Mutating a minibinder against a Chloroflexota ATP-binding protein

The target is an ATP-binding protein from a Chloroflexota bacterium.

Target sequence: MTSERPLLQRDVEYRPAVPASLEAIHSELDQFCTLVSSELKASVTERWKLEFFTACSEICANIIQHAFTGSHQQGTMLLHLSLYGDRIEVEITDDGVLFDEQPGATDPASGPDAGIPESGRGLQVARALMDTVRYRRSEESKNQWLLVKKLP

Starting binder sequence: DDLDERIIRYLEKKIEKLQEDIEELEADSEDSEEDRKELKDLRAKKKFYESRLRRFLRFLERQ

Folding the sequences together gives this model.
């Protein structure tokens, strides 16, 4: 087991997670980047931050738009932010409708880029900006997203 | 720069779609609590994406 310890860690909960939460999420990510710069005694680049913010925001916006429907409308989203020596990791957990059970998650008629659902377009943007974007279903039937961006 | 243009177009289209949805709801609204909540949510999303676009464009101006 790799037991690398993070240099910084923050946990933030949004209950309920609603569209208005997106600005609070961005503010929290910005604060974390400030702590990272202080910890490393070096600023990450402005481009790095814009890419980081954009990717994380798209995953969060996707969750808020698609996972909290029907009986899940008052869902919870949890962010775990970690700085390691060479990267930042963000784990996003939500208790909404599981991602692989959402409408349009797999549409064989879409082709490579044509007809991609709105949720797929944001995911494509996030994957272009991050080193890793992974989804898994937890044993507690929650959505778990792992986003990794290497430090410059 | 192709990635920059792709991100800008994506944000612009998001904002346009949200504005269209807001206008459609405003025209068809029955003033129910559900309609008011949906309108509030759409406006919050639009404001968020407008802020993202402004920050991205401001960054590009300084390059």
């Amino acid at each position: 087991m790799t037991s690398e310890r993070p240099l910084l860690q923050r946990d933030v909960e949004y209950r309920p997670a609603v569209p208005a939460s997106l600005e609070a999420i961005h503010s929290e990510l910005d604060q974390f980047c400030t702590l990272v710069s202080s910890e490393l005694k070096a600023s990450v680049t402005e481009r790095w931050k814009l890419e980081f913010f954009t990717a994380c925001s798209e995953i969060c916006a996707n969750i808020i738009q698609h996972a909290f429907t029907g009986s899940h409308q008052q869902g919870t989203m949890l962010l775990h932010l970690s700085l390691y020596g060479d990267r930042i990791e963000v784990e996003i957990t939500d208790d909404g409708v599981l991602f692989d059970e959402q409408p349009g998650a797999t549409d064989p008629a879409s082709g490579p880029d044509a007809g991609i659902p709105e949720s797929g377009r944001g995911l494509q943007v996030a994957r272009a900006l991050m080193d890793t974007v992974r989804y898994r279903r937890s044993e507690e039937s929650k959505n778990q997203w792992l986003l990794v961006k290497k430090l410059p | 720069d192709d990635l920059d243009e792709r991100i800008i177009r994506y944000l612009e289209k998001k904002i346009e779609k949200l504005q269209e949805d807001i206008e459609e709801l405003e025209a068809d609204s029955e003033d129910s609590e559900e309609d008011r909540k949906e309108l509030k949510d759409l406006r919050a999303k639009k404001k968020f994406y407008e802020s993202r676009l402004r920050r991205f464009l401001r960054f590009l101006e300084r390059q």

Every structure and effect reported here is a computed prediction, not a measurement.

Round 1. D41F+F48R+F56V+F59M alters the binder's second helix, where Asp41 touches target Pro19, Phe48 lies on target Leu22, Glu23 and Ser57, and Phe56 and Phe59 share target Leu50. The combination is computed to be strongly unfavorable and is dropped. The variant cannot be placed reliably, perhaps because three aromatic contacts go at once.

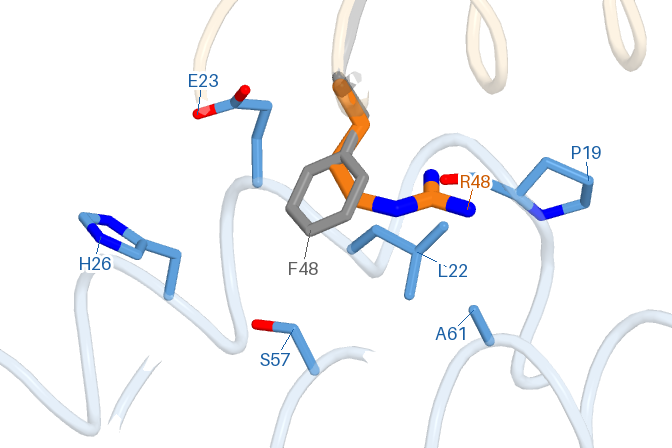
F48R, overlaid on the earlier pose, by target Leu22, Glu23 and Ser57, with the old side chain gray, the new one orange and the target blue. In every panel, a dashed line is a polar contact in that particular model; the description keeps to bonds found in a majority of the models.

Round 2. K45H+R52K replaces Lys45, against target Pro19, and Arg52, hydrogen-bonded to target His26 and Thr54. Computed to be strongly favorable, the pair becomes the running best. His45 adds target Leu22 and Gln65, while Lys52 bonds to target Ser57 and the Thr54 backbone and forms a salt bridge with Glu58. Lysine's compact charged tip may suit this polar patch, though neither mutation is tested alone.

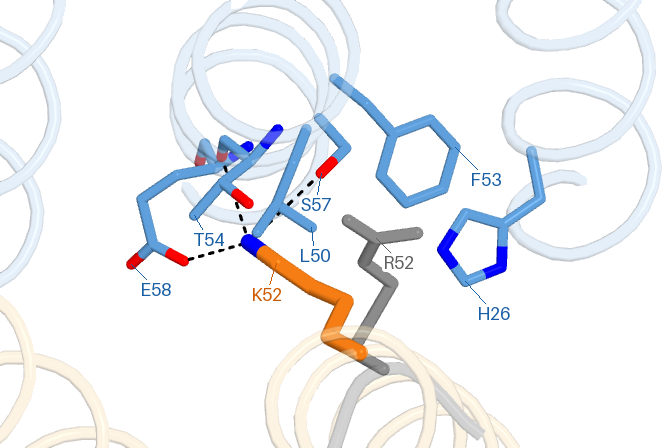
R52K among target His26, Thr54, Ser57 and Glu58.

Round 3. Y10K+A44W+K47N+K52T changes Tyr10, which bonds to target Glu58 and covers Arg121, Gly122 and Val125, plus residues meeting target Pro19, Glu23 and Glu58, respectively. The computed effect is neutral, and the running best stays. Lys10 lies along target Gln124 and Val125, Trp44 adds target Ala20, Asn47 disengages, and Thr52 bonds to target His26. The new contacts may offset the lost salt bridges.

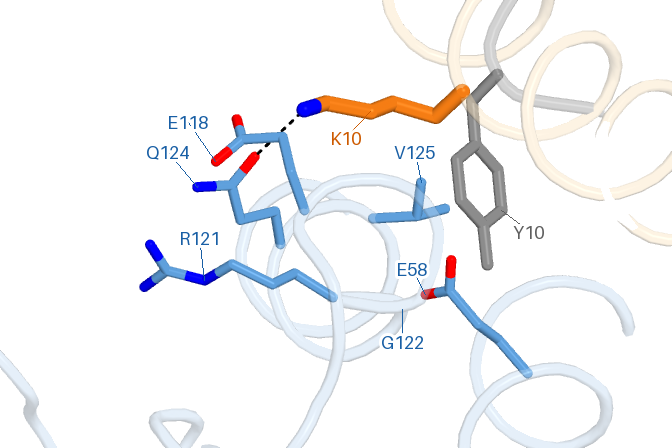
Y10K near target Glu58, Gln124 and Val125.

Round 4. Y10D+K14D+F48L+F56Y replaces Tyr10 on target Glu58, Lys14 on target Gln65 and Glu118, Phe48 on target Leu22, His26, Ser57 and Ala61, and Phe56 on target Leu50. It is computed to be very unfavorable and is discarded. Both aspartates meet only target Arg121, Leu48 loses target Ser57 and Ala61, and Tyr56 adds target Thr54. The nearby target glutamates may repel the new acids.

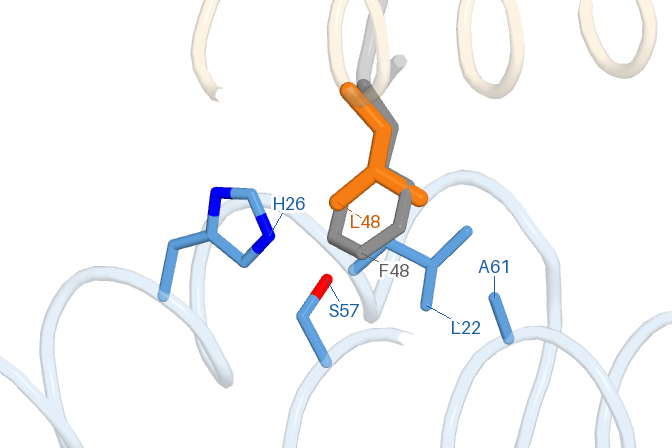
F48L beside target Leu22, His26, Ser57 and Ala61.

Round 5. In K14N+A44I+Y49I+K52Q, Lys14 starts on target Gln65 and Glu118, Ala44 on target Pro19, and Tyr49 and Lys52 on target Glu58. The running best stands, as the set is computed to be highly unfavorable. Ile44 adds target Ala20, but the other new residues make little or no contact. Binder Tyr10 also loses its bond to target Glu58, so a depleted polar network is a plausible cause.

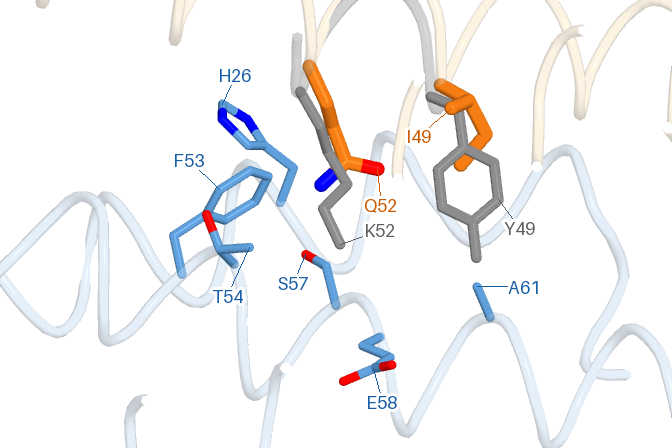
K52Q and Y49I by target Ser57, Glu58 and Ala61.

Round 6. K13D+L18F changes two first-helix residues with no lasting target contact. This is computed to be favorable and is carried forward. Asp13 forms a salt bridge with target Arg121, and Phe18 rests on target Gln65. The wider interface probably outweighs the lost bridge between binder Lys47 and target Glu23.

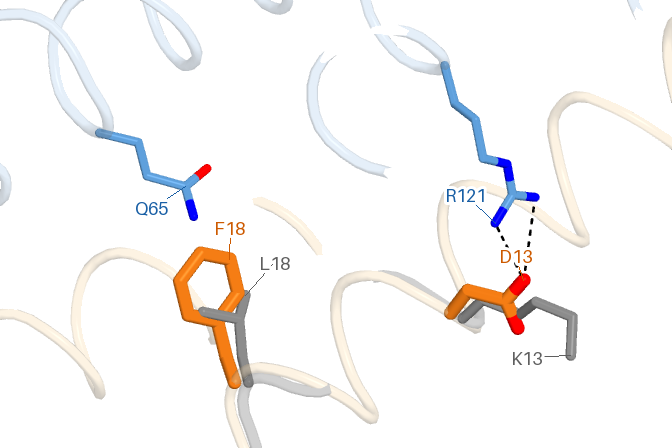
K13D and L18F with target Gln65 and Arg121.

Round 7. F48W+F59M replaces Phe48, on target Leu22, His26, Ser57 and Ala61, and Phe59, on target Glu46, Arg47 and Leu50. The pair is computed to be strongly unfavorable and is set aside. Trp48 keeps only target Leu22 and Ser57, and Met59 only target Leu50. Excess bulk at 48 or the missing ring at 59 could be responsible.

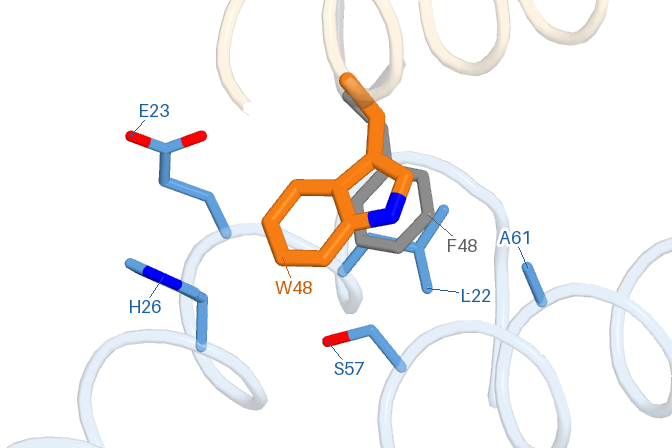
F48W near target Leu22, His26 and Ser57.

Round 8. Y10D+F18Y+D41E+R55I alters binder contacts with target Glu58, Gln65, Pro19 and Asp30, respectively. Computed to be very unfavorable, it is not kept. No dependable bound arrangement emerges. An acid near target Glu58 and removal of the salt bridge to target Asp30 are both possible causes.

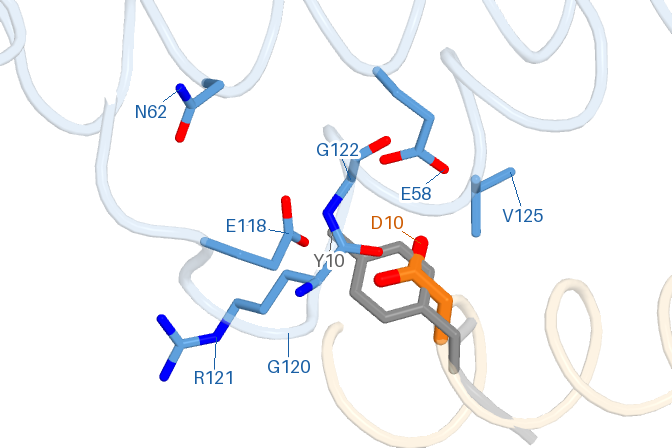
Y10D among target Glu58, Glu118, Arg121 and Val125.

Round 9. R6A+S29G changes Arg6, which grazes target Asp113, and Ser29, a loop residue off the interface. The computed result is essentially unchanged, as is the running best. Neither new residue engages the target, suggesting that these positions contribute little.

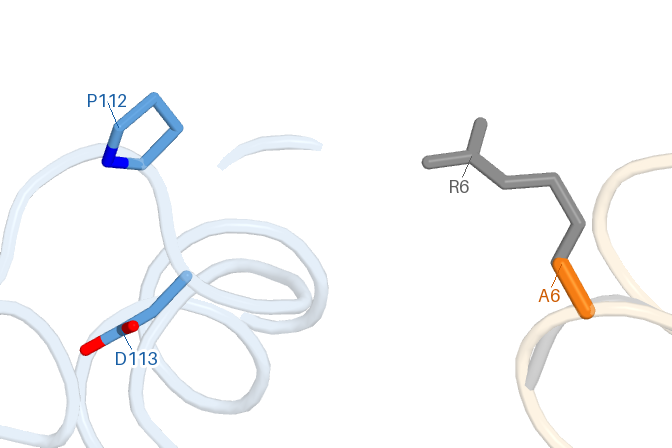
R6A beside target Pro112 and Asp113.

Round 10. D13F+F18M replaces Asp13, paired with target Arg121, and Phe18, on target Gln65. The mutations are computed to be highly unfavorable and are dropped. Phe13 leans on target Glu118 and Arg121, while Met18 only brushes target Gln65. The new packing apparently cannot replace the charge pair and ring contact together.

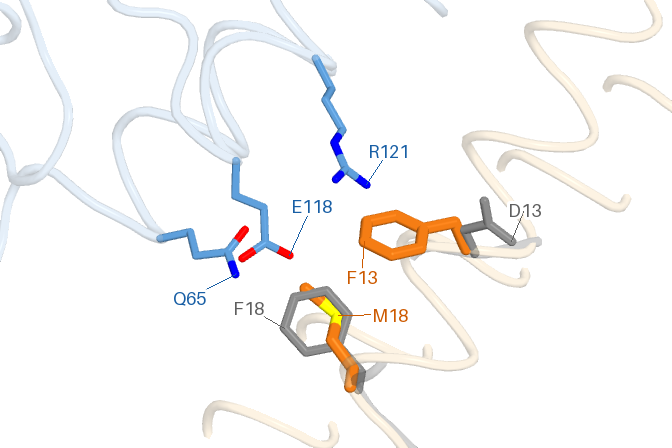
D13F and F18M with target Gln65, Glu118 and Arg121.

Round 11. I7N+Y10S+F18N+Y49R swaps Ile7 on target Val125 and Leu129, both tyrosines on target Glu58, and Phe18 on target Gln65. The variant is computed to be strongly unfavorable and goes no further. Arg49 bonds to target Gln65, but the other three largely disengage, probably being too small and polar to maintain the first helix's packing.

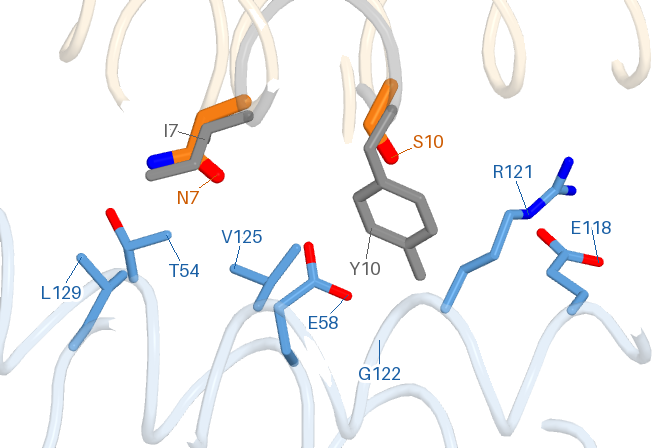
Y10S and I7N near target Glu58, Val125 and Leu129.

Round 12. K17Q+S51P changes Lys17, which has no stable target partner, and Ser51, which skims target His26. The pair is computed to be unfavorable, leaving the running best in place. Gln17 grazes target Glu118, and Pro51 sits against target His26. These contacts do not explain the decline, but proline may strain the helix.

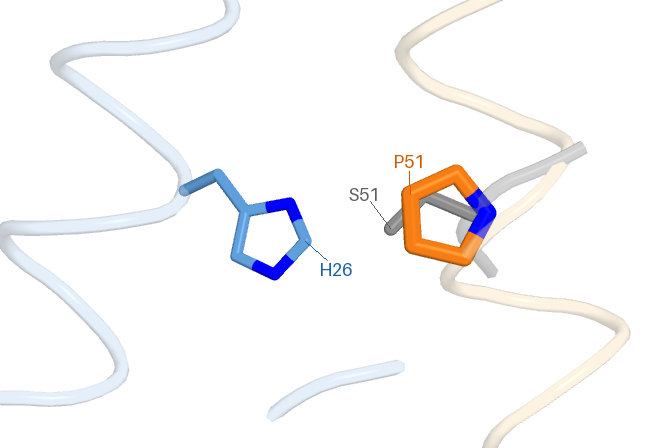
S51P next to target His26.

Round 13. H45I+F56L replaces His45, on target Pro19, Leu22, Ile64 and Gln65, and Phe56, on target Leu50. It is computed to be neutral and is not adopted. Ile45 retains target Pro19 and Gln65, while Leu56 scarcely reaches target Leu50. Target Gln65 loses binder Phe18 but gains a hydrogen bond from binder Tyr49, which may compensate.

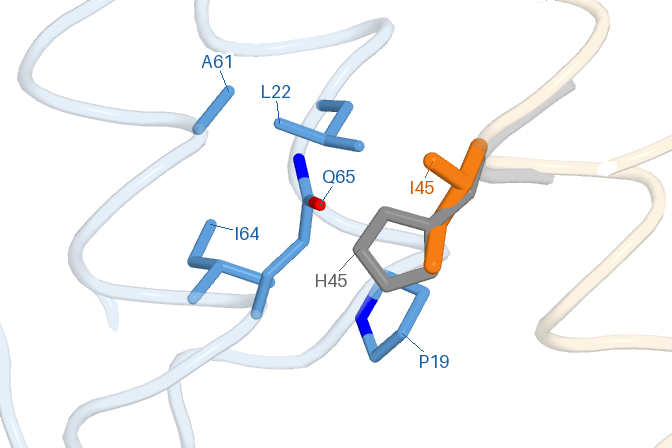
H45I among target Pro19, Leu22, Ile64 and Gln65.

Round 14. F18R+A44G+Y49H+L60I alters residues touching target Gln65, Pro19, Glu58 and, faintly, Arg47, respectively. The set is computed to be very unfavorable and is discarded. Arg18 pairs with target Glu118, but the others make marginal contact at most. Lost packing and a helix-loosening glycine may both contribute.

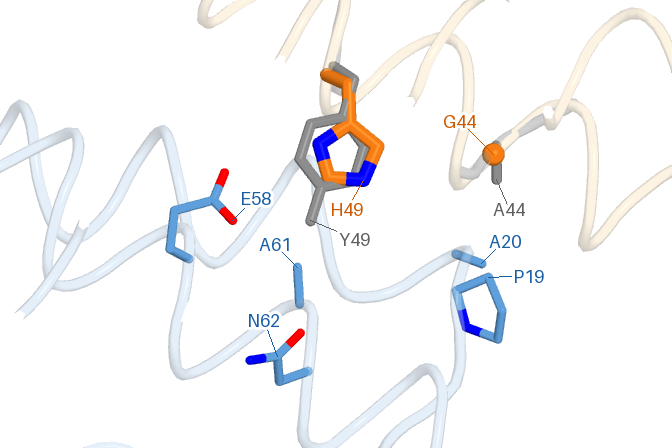
Y49H and A44G by target Pro19, Glu58 and Ala61.

Round 15. L11F+F48V+Y49N+F56W changes Leu11, previously without steady target contact, Phe48 on the target patch around Leu22 and Ser57, Tyr49 on target Glu58, and Phe56 on target Leu50. Computed to be favorable, it becomes the running best. Phe11 covers target Thr54 and Glu58, and Trp56 spans target Leu50, Glu51, Thr54 and Leu129, hydrogen-bonding to that threonine. These larger rings likely outweigh the reduced contacts of Val48 and Asn49.

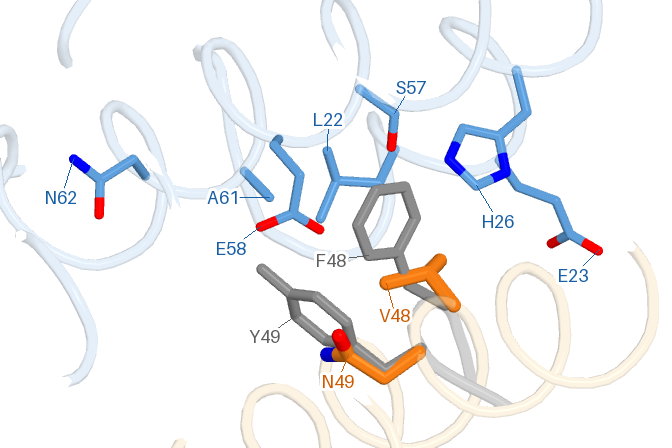
F48V and Y49N near target Leu22, His26 and Glu58.

Round 16. D4E+Y10Q changes Asp4, paired with target Arg47, and Tyr10, bonded to target Glu58. Little difference is computed, so the running best remains. Glu4 keeps the salt bridge, and Gln10 keeps the hydrogen bond while touching target Arg121 and Val125, which probably explains the tolerance.

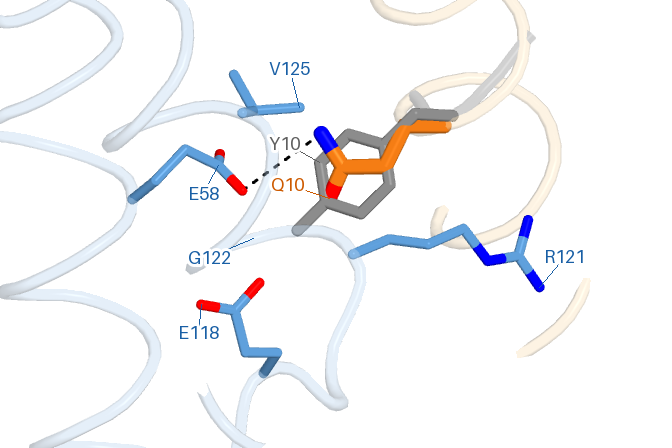
Y10Q with target Glu58, Arg121 and Val125.

Round 17. I7V+F59Y replaces Ile7, on target Leu129, and Phe59, on target Glu46, Arg47 and Leu50. The pair is computed to be neutral and is not retained. Val7 loses contact, while Tyr59 keeps the same partners, suggesting that either ring serves at 59.

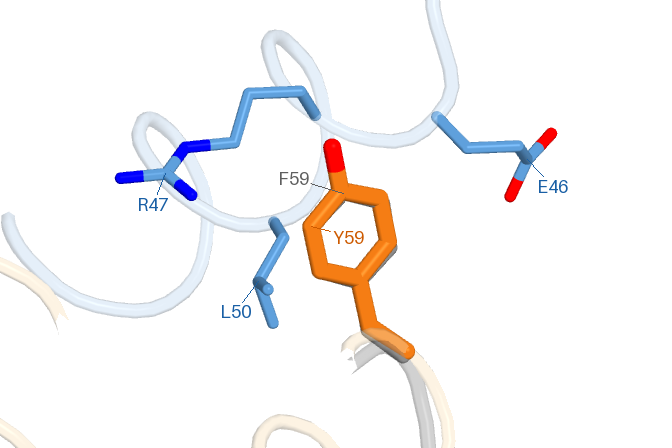
F59Y beside target Glu46, Arg47 and Leu50.

The best design overall comes from round 15 and carries L11F+K13D+L18F+K45H+F48V+Y49N+R52K+F56W. It is computed to be far more favorable than the start, with a confidently predicted interface.

Final binder sequence: DDLDERIIRYFEDKIEKFQEDIEELEADSEDSEEDRKELKDLRAHKKVNESKLRRWLRFLERQ

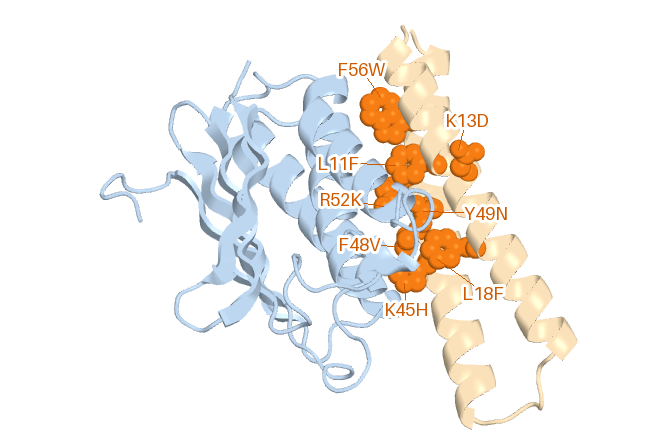
The final complex, with the target pale blue, the binder pale orange and side chains that differ from the start as orange spheres.

The predictions favor aromatic packing flanked by matched charges, though all mutations come in groups and individual roles are inferred. On the binder, they favor Phe11 and Trp56 around target Thr54, Phe18 by target Gln65, and phenylalanine or tyrosine at 59 against target Arg47 and Leu50. Binder position 45 accepts histidine or isoleucine over target Pro19. Acids at binder positions 4 and 13 pair with target Arg47 and Arg121, while binder Lys14, Lys52 and Arg55 meet target Gln65, Glu58 and Asp30, although threonine is tolerated at 52 in one combination. Binder position 10 appears to need reach toward target Val125, which tyrosine, glutamine and lysine all supply.

The predictions disfavor combinations that put short polar residues at binder positions 10 or 14, replace Phe18, place methionine at 59 or introduce proline into the second helix. Shrinking binder positions 48 and 49 is favored only in the variant that also enlarges 11 and 56.